User: A tyrosine on one of the target's helices lies against the first helix of my 72-residue minibinder. The target is a DUF2249 domain-containing protein from Halomicrobium.

Target: MPAETLDLREVPPPQRHPMIHEAFQTLDSGEALEIVNDHEPKPLFYEFQAEVEAFDAEGYSCEERDDGNYVARLPKA

Starting binder: NNNFAEGLSEEEKDAYLGILTAMFVFAKRQIREAKDPDSKAARGYRAIAEILKPLLIQLAPDDGEFIAALQQ

The two are predicted to dock like this:
Amino acid sequence: MPAETLDLREVPPPQRHPMIHEAFQTLDSGEALEIVNDHEPKPLFYEFQAEVEAFDAEGYSCEERDDGNYVARLPKA
Amino acid sequence: NNNFAEGLSEEEKDAYLGILTAMFVFAKRQIREAKDPDSKAARGYRAIAEILKPLLIQLAPDDGEFIAALQQ
């Protein structure tokens, strides 16, 4: 149940990471951030796992759509 | 051939990404929290971070937002 969806495909790369962190910070416990990207965000997952204590890494998911885009779900504990 | 990531399996790349990203995040935290930014420890963590950047870029060369984040 995502509280917010960010479509990163329209965002310049340098702004994506700060935007993701800001949106995640505003979530309540039990909510999740959904992001849409043109590639699987594996580096983002590892950064969140290492840096963001509230990130529920076990609940992370990433799904490839039929159009080749990726939707990742970042749950907040 | 000088690309660290060349020849690695996808599983190996994922493992290195996880470990090296965690090391990089830790180093950046130590630099950020250092009481004396010129201490031996702080200089060491800056050197570690600089060593790790090109390795991380080689592991995820097409991830523009990650590469940009490494430089912040």

Expert: That is the target's Tyr46, which meets binder residues Asp14, Leu17 and Thr21. The structures and effects I describe all come from a structural model, so they are plausible predictions that no measurement has checked. Each round is compared with the template, the best design so far.

User: The first mutation is A69Y, in binder helix 3, where Ala69 rests on the target's His17. What happens?

Expert: Affinity is expected to stay about the same, so the starting design remains the template. The tyrosine keeps the target's His17 and reaches its Glu47, but the added contact brings no evident benefit here.

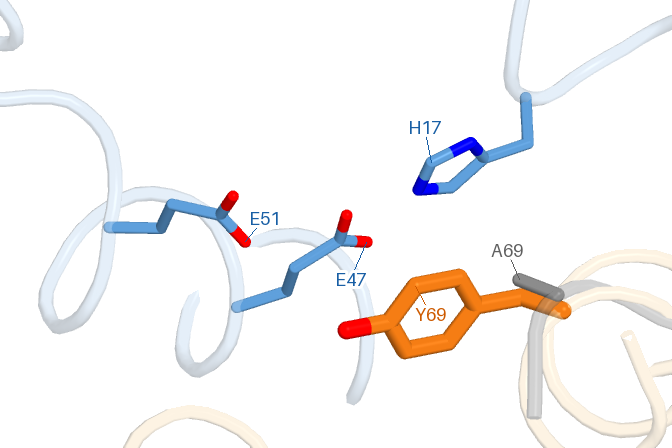
A69Y beside target His17, Glu47 and Glu51, with the old side chain gray, the new one orange and target residues blue. Throughout, dashed lines are the polar contacts of just the one model drawn; a bond that most other predictions lack is treated as absent in the text.

User: What about G18A with T21S, in helix 1? Gly18 only grazes target Tyr46, while Thr21 lies against both Tyr46 and Glu47.

Expert: No real change in affinity is expected, and neither is kept. Binder Ala18 now meets target Tyr46, while Ser21 keeps that ring but loses Glu47. A gain and a loss may cancel.

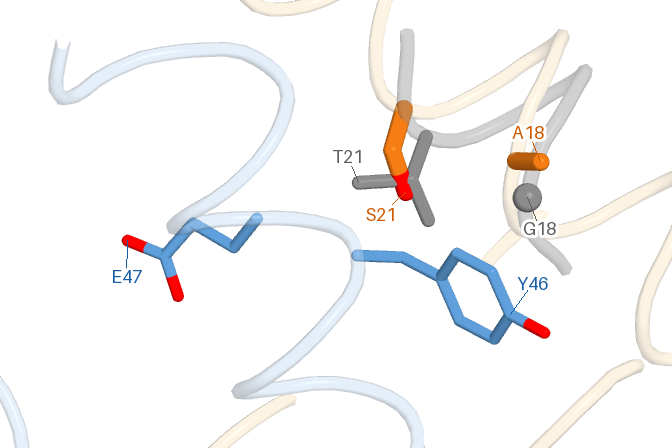
T21S and G18A beside target Tyr46 and Glu47.

User: Next come D14N and A60L. Asp14 forms a salt bridge with target Lys42 and a backbone hydrogen bond to Tyr46. Ala60, in a binder loop, just brushes target Pro43.

Expert: The pair is expected to reduce affinity sharply and is dropped. The binder cannot be placed reliably, so there are no new contacts to read. Losing the charge that pairs with Lys42 is a plausible cause, though the leucine may contribute.

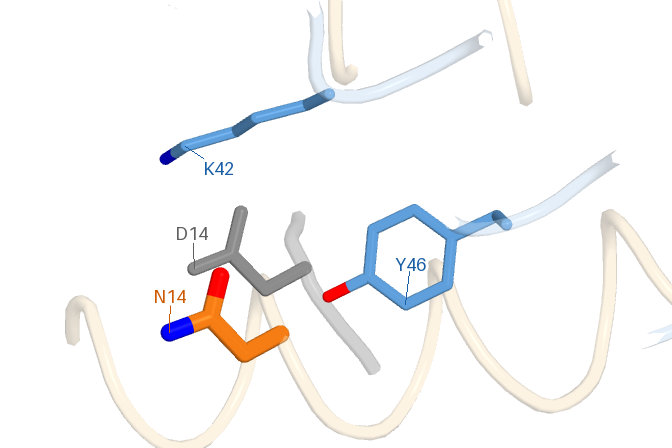
D14N beside target Lys42 and Tyr46.

User: And V25I? This helix 1 valine touches the target's Ala50 and Glu51.

Expert: Expected affinity hardly moves, so valine stays. Isoleucine keeps target Glu51 and trades Ala50 for Glu47, apparently an even exchange.

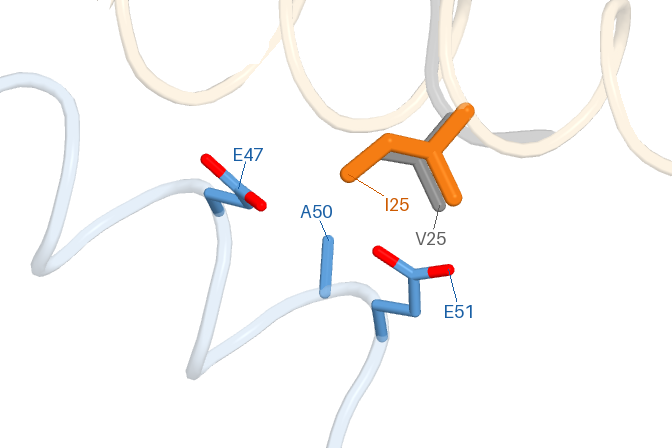
V25I among target Glu47, Ala50 and Glu51.

User: What does E65Q do? In helix 3, Glu65 lies against target Pro13 and Arg16, forms a salt bridge with that arginine, and hydrogen-bonds to Asn37 and His39.

Expert: It is expected to enhance affinity, and this design becomes the template. Gln65 hydrogen-bonds to target Arg16 and nestles against Pro13, His17 and His39, while binder Phe66 also reaches His17. Perhaps a neutral amide suits this spot because it still makes hydrogen bonds but costs less to take out of water than a carboxylate.

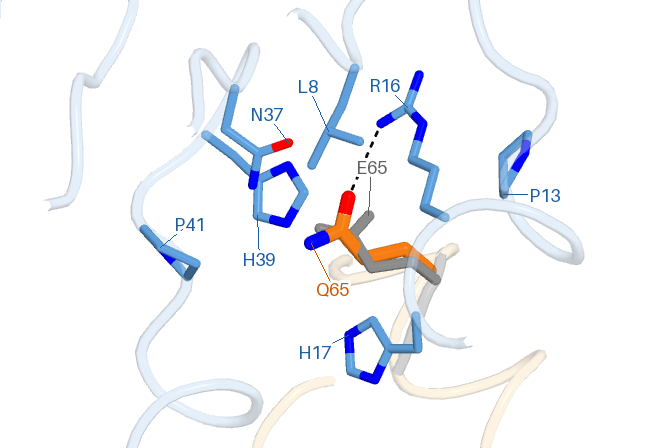
E65Q among target Pro13, Arg16, His17, Asn37 and His39.

User: Suppose G18K and A69Y come together. Gly18 scarcely reaches target Tyr46, and Ala69 sits on target His17.

Expert: Together they are expected to enhance affinity, and both join the template. Lys18 lies against target Tyr46, which also gains contact with binder Asp14, and Tyr69 spans target His17 and Glu47. Lysine's long hydrocarbon stem may suit the aromatic ring. A69Y alone made no difference, but that was on an earlier template, so neither mutation can take sole credit.

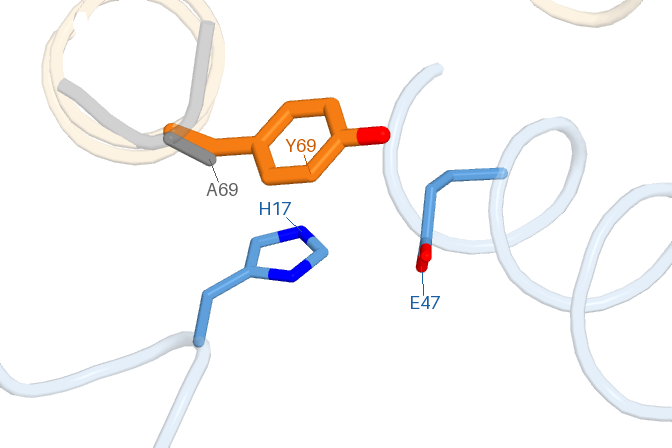
A69Y beside target His17 and Glu47.

User: How about A60W with G64L? Ala60 has only a glancing contact with target Pro43, as does Gly64, in helix 3, with target Pro13.

Expert: Enhanced affinity is expected, and both are carried forward. Trp60 covers the target's Glu40, Lys42 and Pro43, and Leu64 settles on its Pro13. Large nonpolar side chains probably bury surface that the small ones leave open, although this round cannot separate their shares.

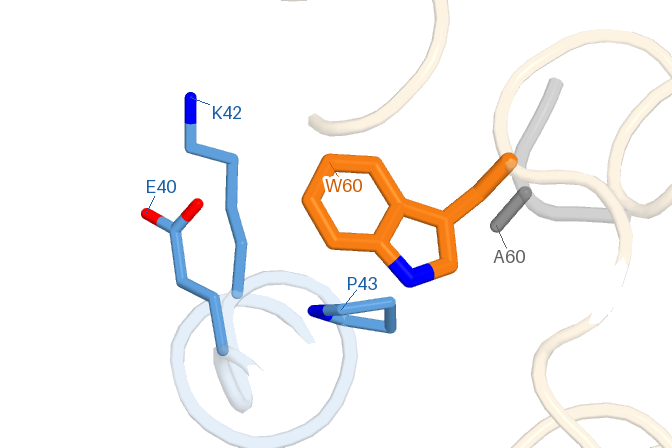
A60W beside target Glu40, Lys42 and Pro43.

User: What of D14W? Asp14 now touches target Lys42 and Tyr46, with a salt bridge to the first and a hydrogen bond to the second.

Expert: This is expected to reduce affinity greatly, so aspartate stays. Tryptophan still touches Lys42, but the salt bridge and the contact with Tyr46 are gone. Bulk seems a poor substitute for a small acid here, which fits the round containing D14N.

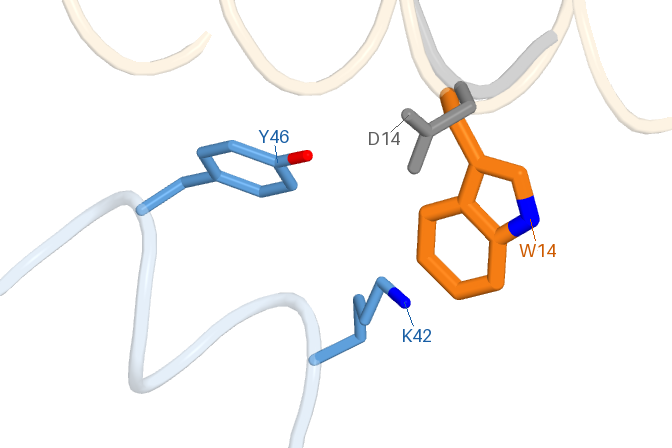
D14W beside target Lys42 and Tyr46.

User: Then D63Y and F66Y? The loop residue Asp63 touches and hydrogen-bonds to target His39, and Phe66, in helix 3, rests on target Pro43.

Expert: A large reduction in affinity is expected, and the template stands. Tyr63 leaves His39 for Pro43, Tyr66 adds a hydrogen bond to target Glu47, and binder Asp14 loses target Tyr46. The larger side chains may disturb the surrounding fit, but either could be responsible.

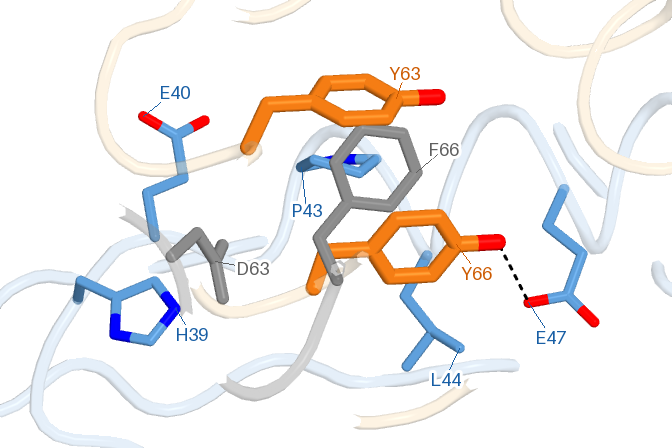
F66Y and D63Y near target His39, Glu40, Pro43 and Glu47.

User: What if F66M alone replaces that ring on target Pro43?

Expert: It is expected to reduce affinity steeply and is not kept. Methionine still touches Pro43, and binder Trp60 loses target Glu40. The contacts do not explain so large an effect, though a rigid ring may support its neighbours better than a flexible chain.

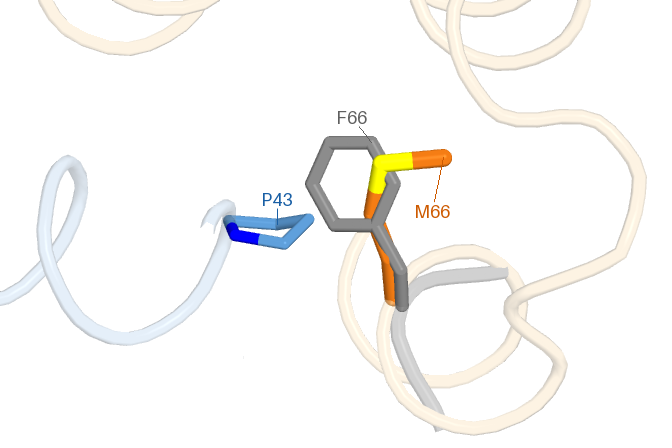
F66M beside target Pro43.

User: Consider W60H with A68I. Trp60 spans target Glu40, Lys42 and Pro43, while Ala68, in helix 3, meets target Pro13 and Pro14.

Expert: Expected affinity falls a long way, and both are discarded. His60 reaches only Pro43, whereas Ile68 keeps both its prolines. The smaller ring's lost coverage is a likely cause, but crowding by isoleucine remains possible.

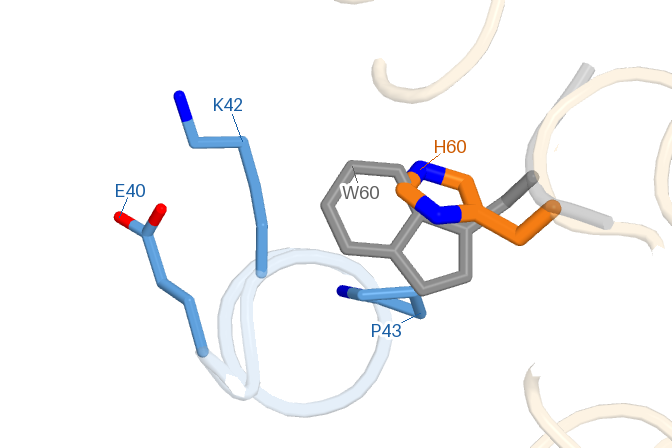
W60H beside target Glu40, Lys42 and Pro43.

User: And L64G with Q72F? Leu64 lies on target Pro13, and Gln72, at the binder's end, hydrogen-bonds to the backbone of target Pro14.

Expert: These are expected to reduce affinity markedly, leaving the template as it is. Glycine hardly reaches Pro13, and phenylalanine finds no lasting partner. Both losses could matter, and glycine may also loosen helix 3.

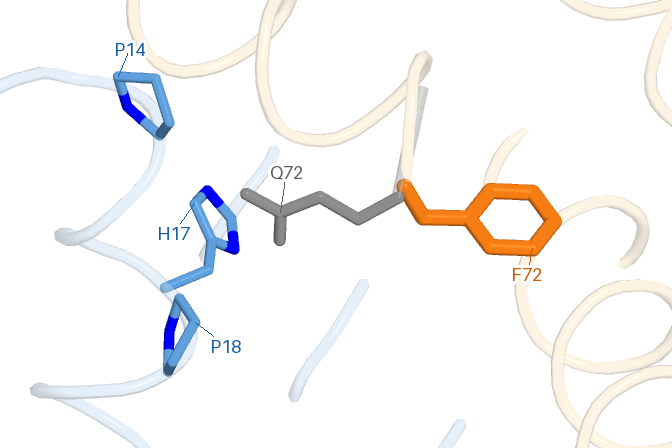
Q72F near target Pro14, His17 and Pro18.

User: What follows from Q65E plus Y69Q? In the template, Gln65 hydrogen-bonds to target Arg16 and Asn37 and touches His39. Tyr69 lies across target His17 and Glu47.

Expert: Strongly reduced affinity is expected, so neither is adopted. Glu65 regains its salt bridge to Arg16, and Gln69 hydrogen-bonds to His17 and Glu47, but contacts with target Pro14, Glu40 and Ala50 are lost elsewhere. The new polar bonds may not repay the cost of burying a charge and removing a ring.

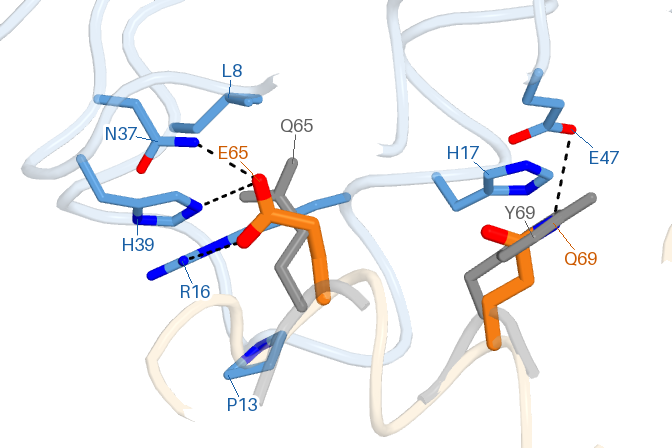
Q65E and Y69Q among target Arg16, His17, Asn37, His39 and Glu47.

User: And Q65E with K18A? Lys18 leans on target Tyr46, and Gln65 has the same partners as before.

Expert: This pair is also expected to reduce affinity heavily and is set aside. Ala18 still touches Tyr46 and Glu65 pairs with target Arg16, yet binder Asp14 loses its hold on Tyr46. Lysine may help organize that patch, though its role is not isolated.

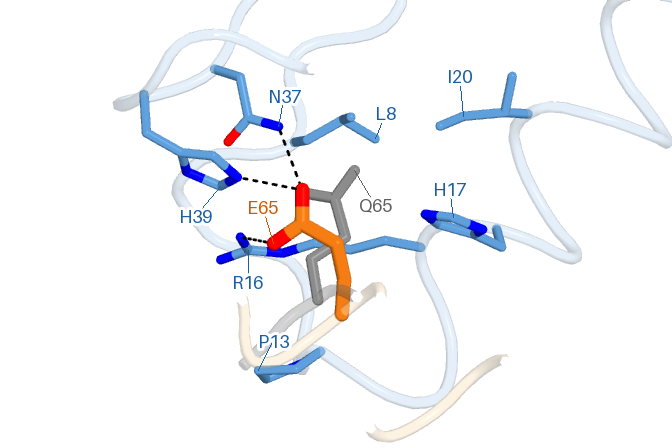
Q65E among target Pro13, Arg16, His17, Asn37 and His39.

User: How do K18E and D63N fare? Lys18 contacts target Tyr46, and Asp63 hydrogen-bonds to target His39.

Expert: They are expected to reduce affinity severely, and the template is unchanged. No dependable bound arrangement emerges, so contacts cannot explain it. One mutation reverses a charge and the other removes one, and either might upset the interface.

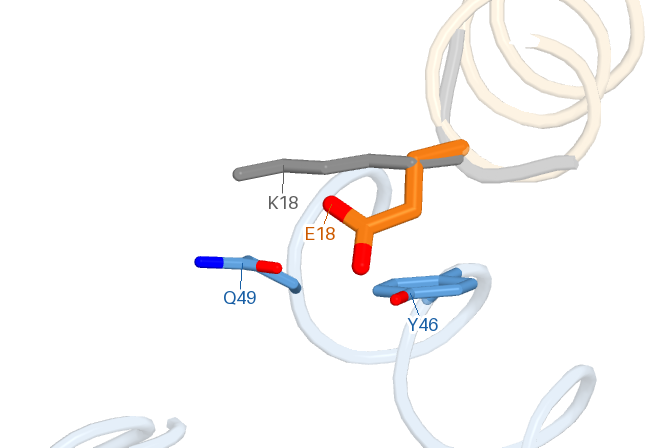
K18E, laid onto the template's pose, near target Tyr46 and Gln49.

User: What about Q65A, at the glutamine that meets target Arg16, Asn37 and His39?

Expert: A much lower affinity is expected, so glutamine stays. Alanine touches target Pro13 and Arg16, but its side chain cannot hydrogen-bond. Being uncharged is apparently not enough, and the amide's reach and polar bonds probably matter too.

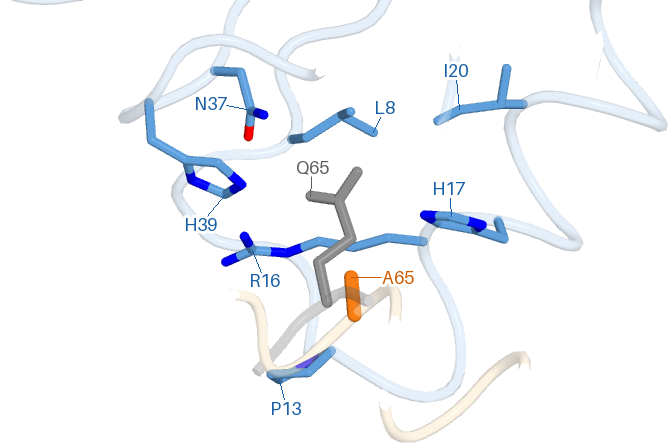
Q65A among target Pro13, Arg16, Asn37 and His39.

User: And Q65E by itself, starting from those same contacts with target Arg16, Asn37 and His39?

Expert: It is expected to reduce affinity and is not retained. Glu65 makes a salt bridge to Arg16 and hydrogen bonds to Asn37 and His39, which again suggests that burying the charge costs more than these bonds return. The drop is smaller than when Y69Q or K18A accompanies it, so each of those probably does harm of its own.

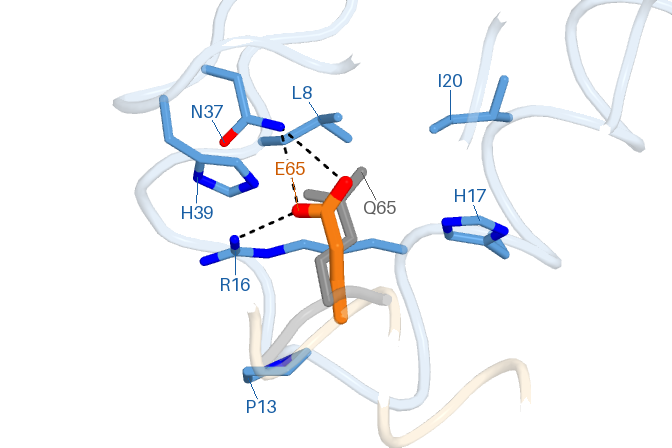
Q65E beside target Pro13, Arg16, His17, Asn37 and His39.

User: Which design comes out best overall?

Expert: The template carrying G18K, A60W, G64L, E65Q and A69Y. Together these are expected to enhance affinity greatly over the start, and the interface is predicted with confidence.

Final binder: NNNFAEGLSEEEKDAYLKILTAMFVFAKRQIREAKDPDSKAARGYRAIAEILKPLLIQLWPDDLQFIAYLQQ

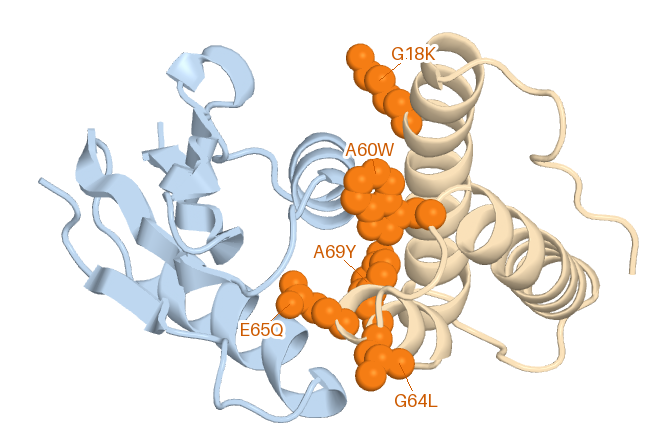
The whole final complex, with the target pale blue, the binder pale orange and side chains that differ from the start as orange spheres.

User: So what does this target want from a binder?

Expert: In binder helix 1, the predictions favor aspartate at 14, facing target Lys42 and Tyr46, and lysine at 18 along the same tyrosine. Positions 21 and 25 appear to tolerate conservative changes.

Around the target's prolines, they favor nonpolar coverage: binder Trp60 and Phe66 on Pro43, and binder Leu64 on Pro13. They also favor a neutral amide at 65, bonding to target Arg16 and Asn37, and tyrosine at 69 across target His17 and Glu47. Binder Asp63 and Gln72 supply hydrogen bonds to target His39 and the Pro14 backbone that seem worth keeping. The evidence is most direct at 14, 65 and 66, since the other preferences rest mainly on paired mutations.

The predictions argue against bulk in place of the acid at 14, glutamate or alanine at 65, methionine at 66 and, less certainly, smaller residues at 60 and 64. An extra salt bridge or hydrogen bond does not by itself mean higher predicted affinity for this target.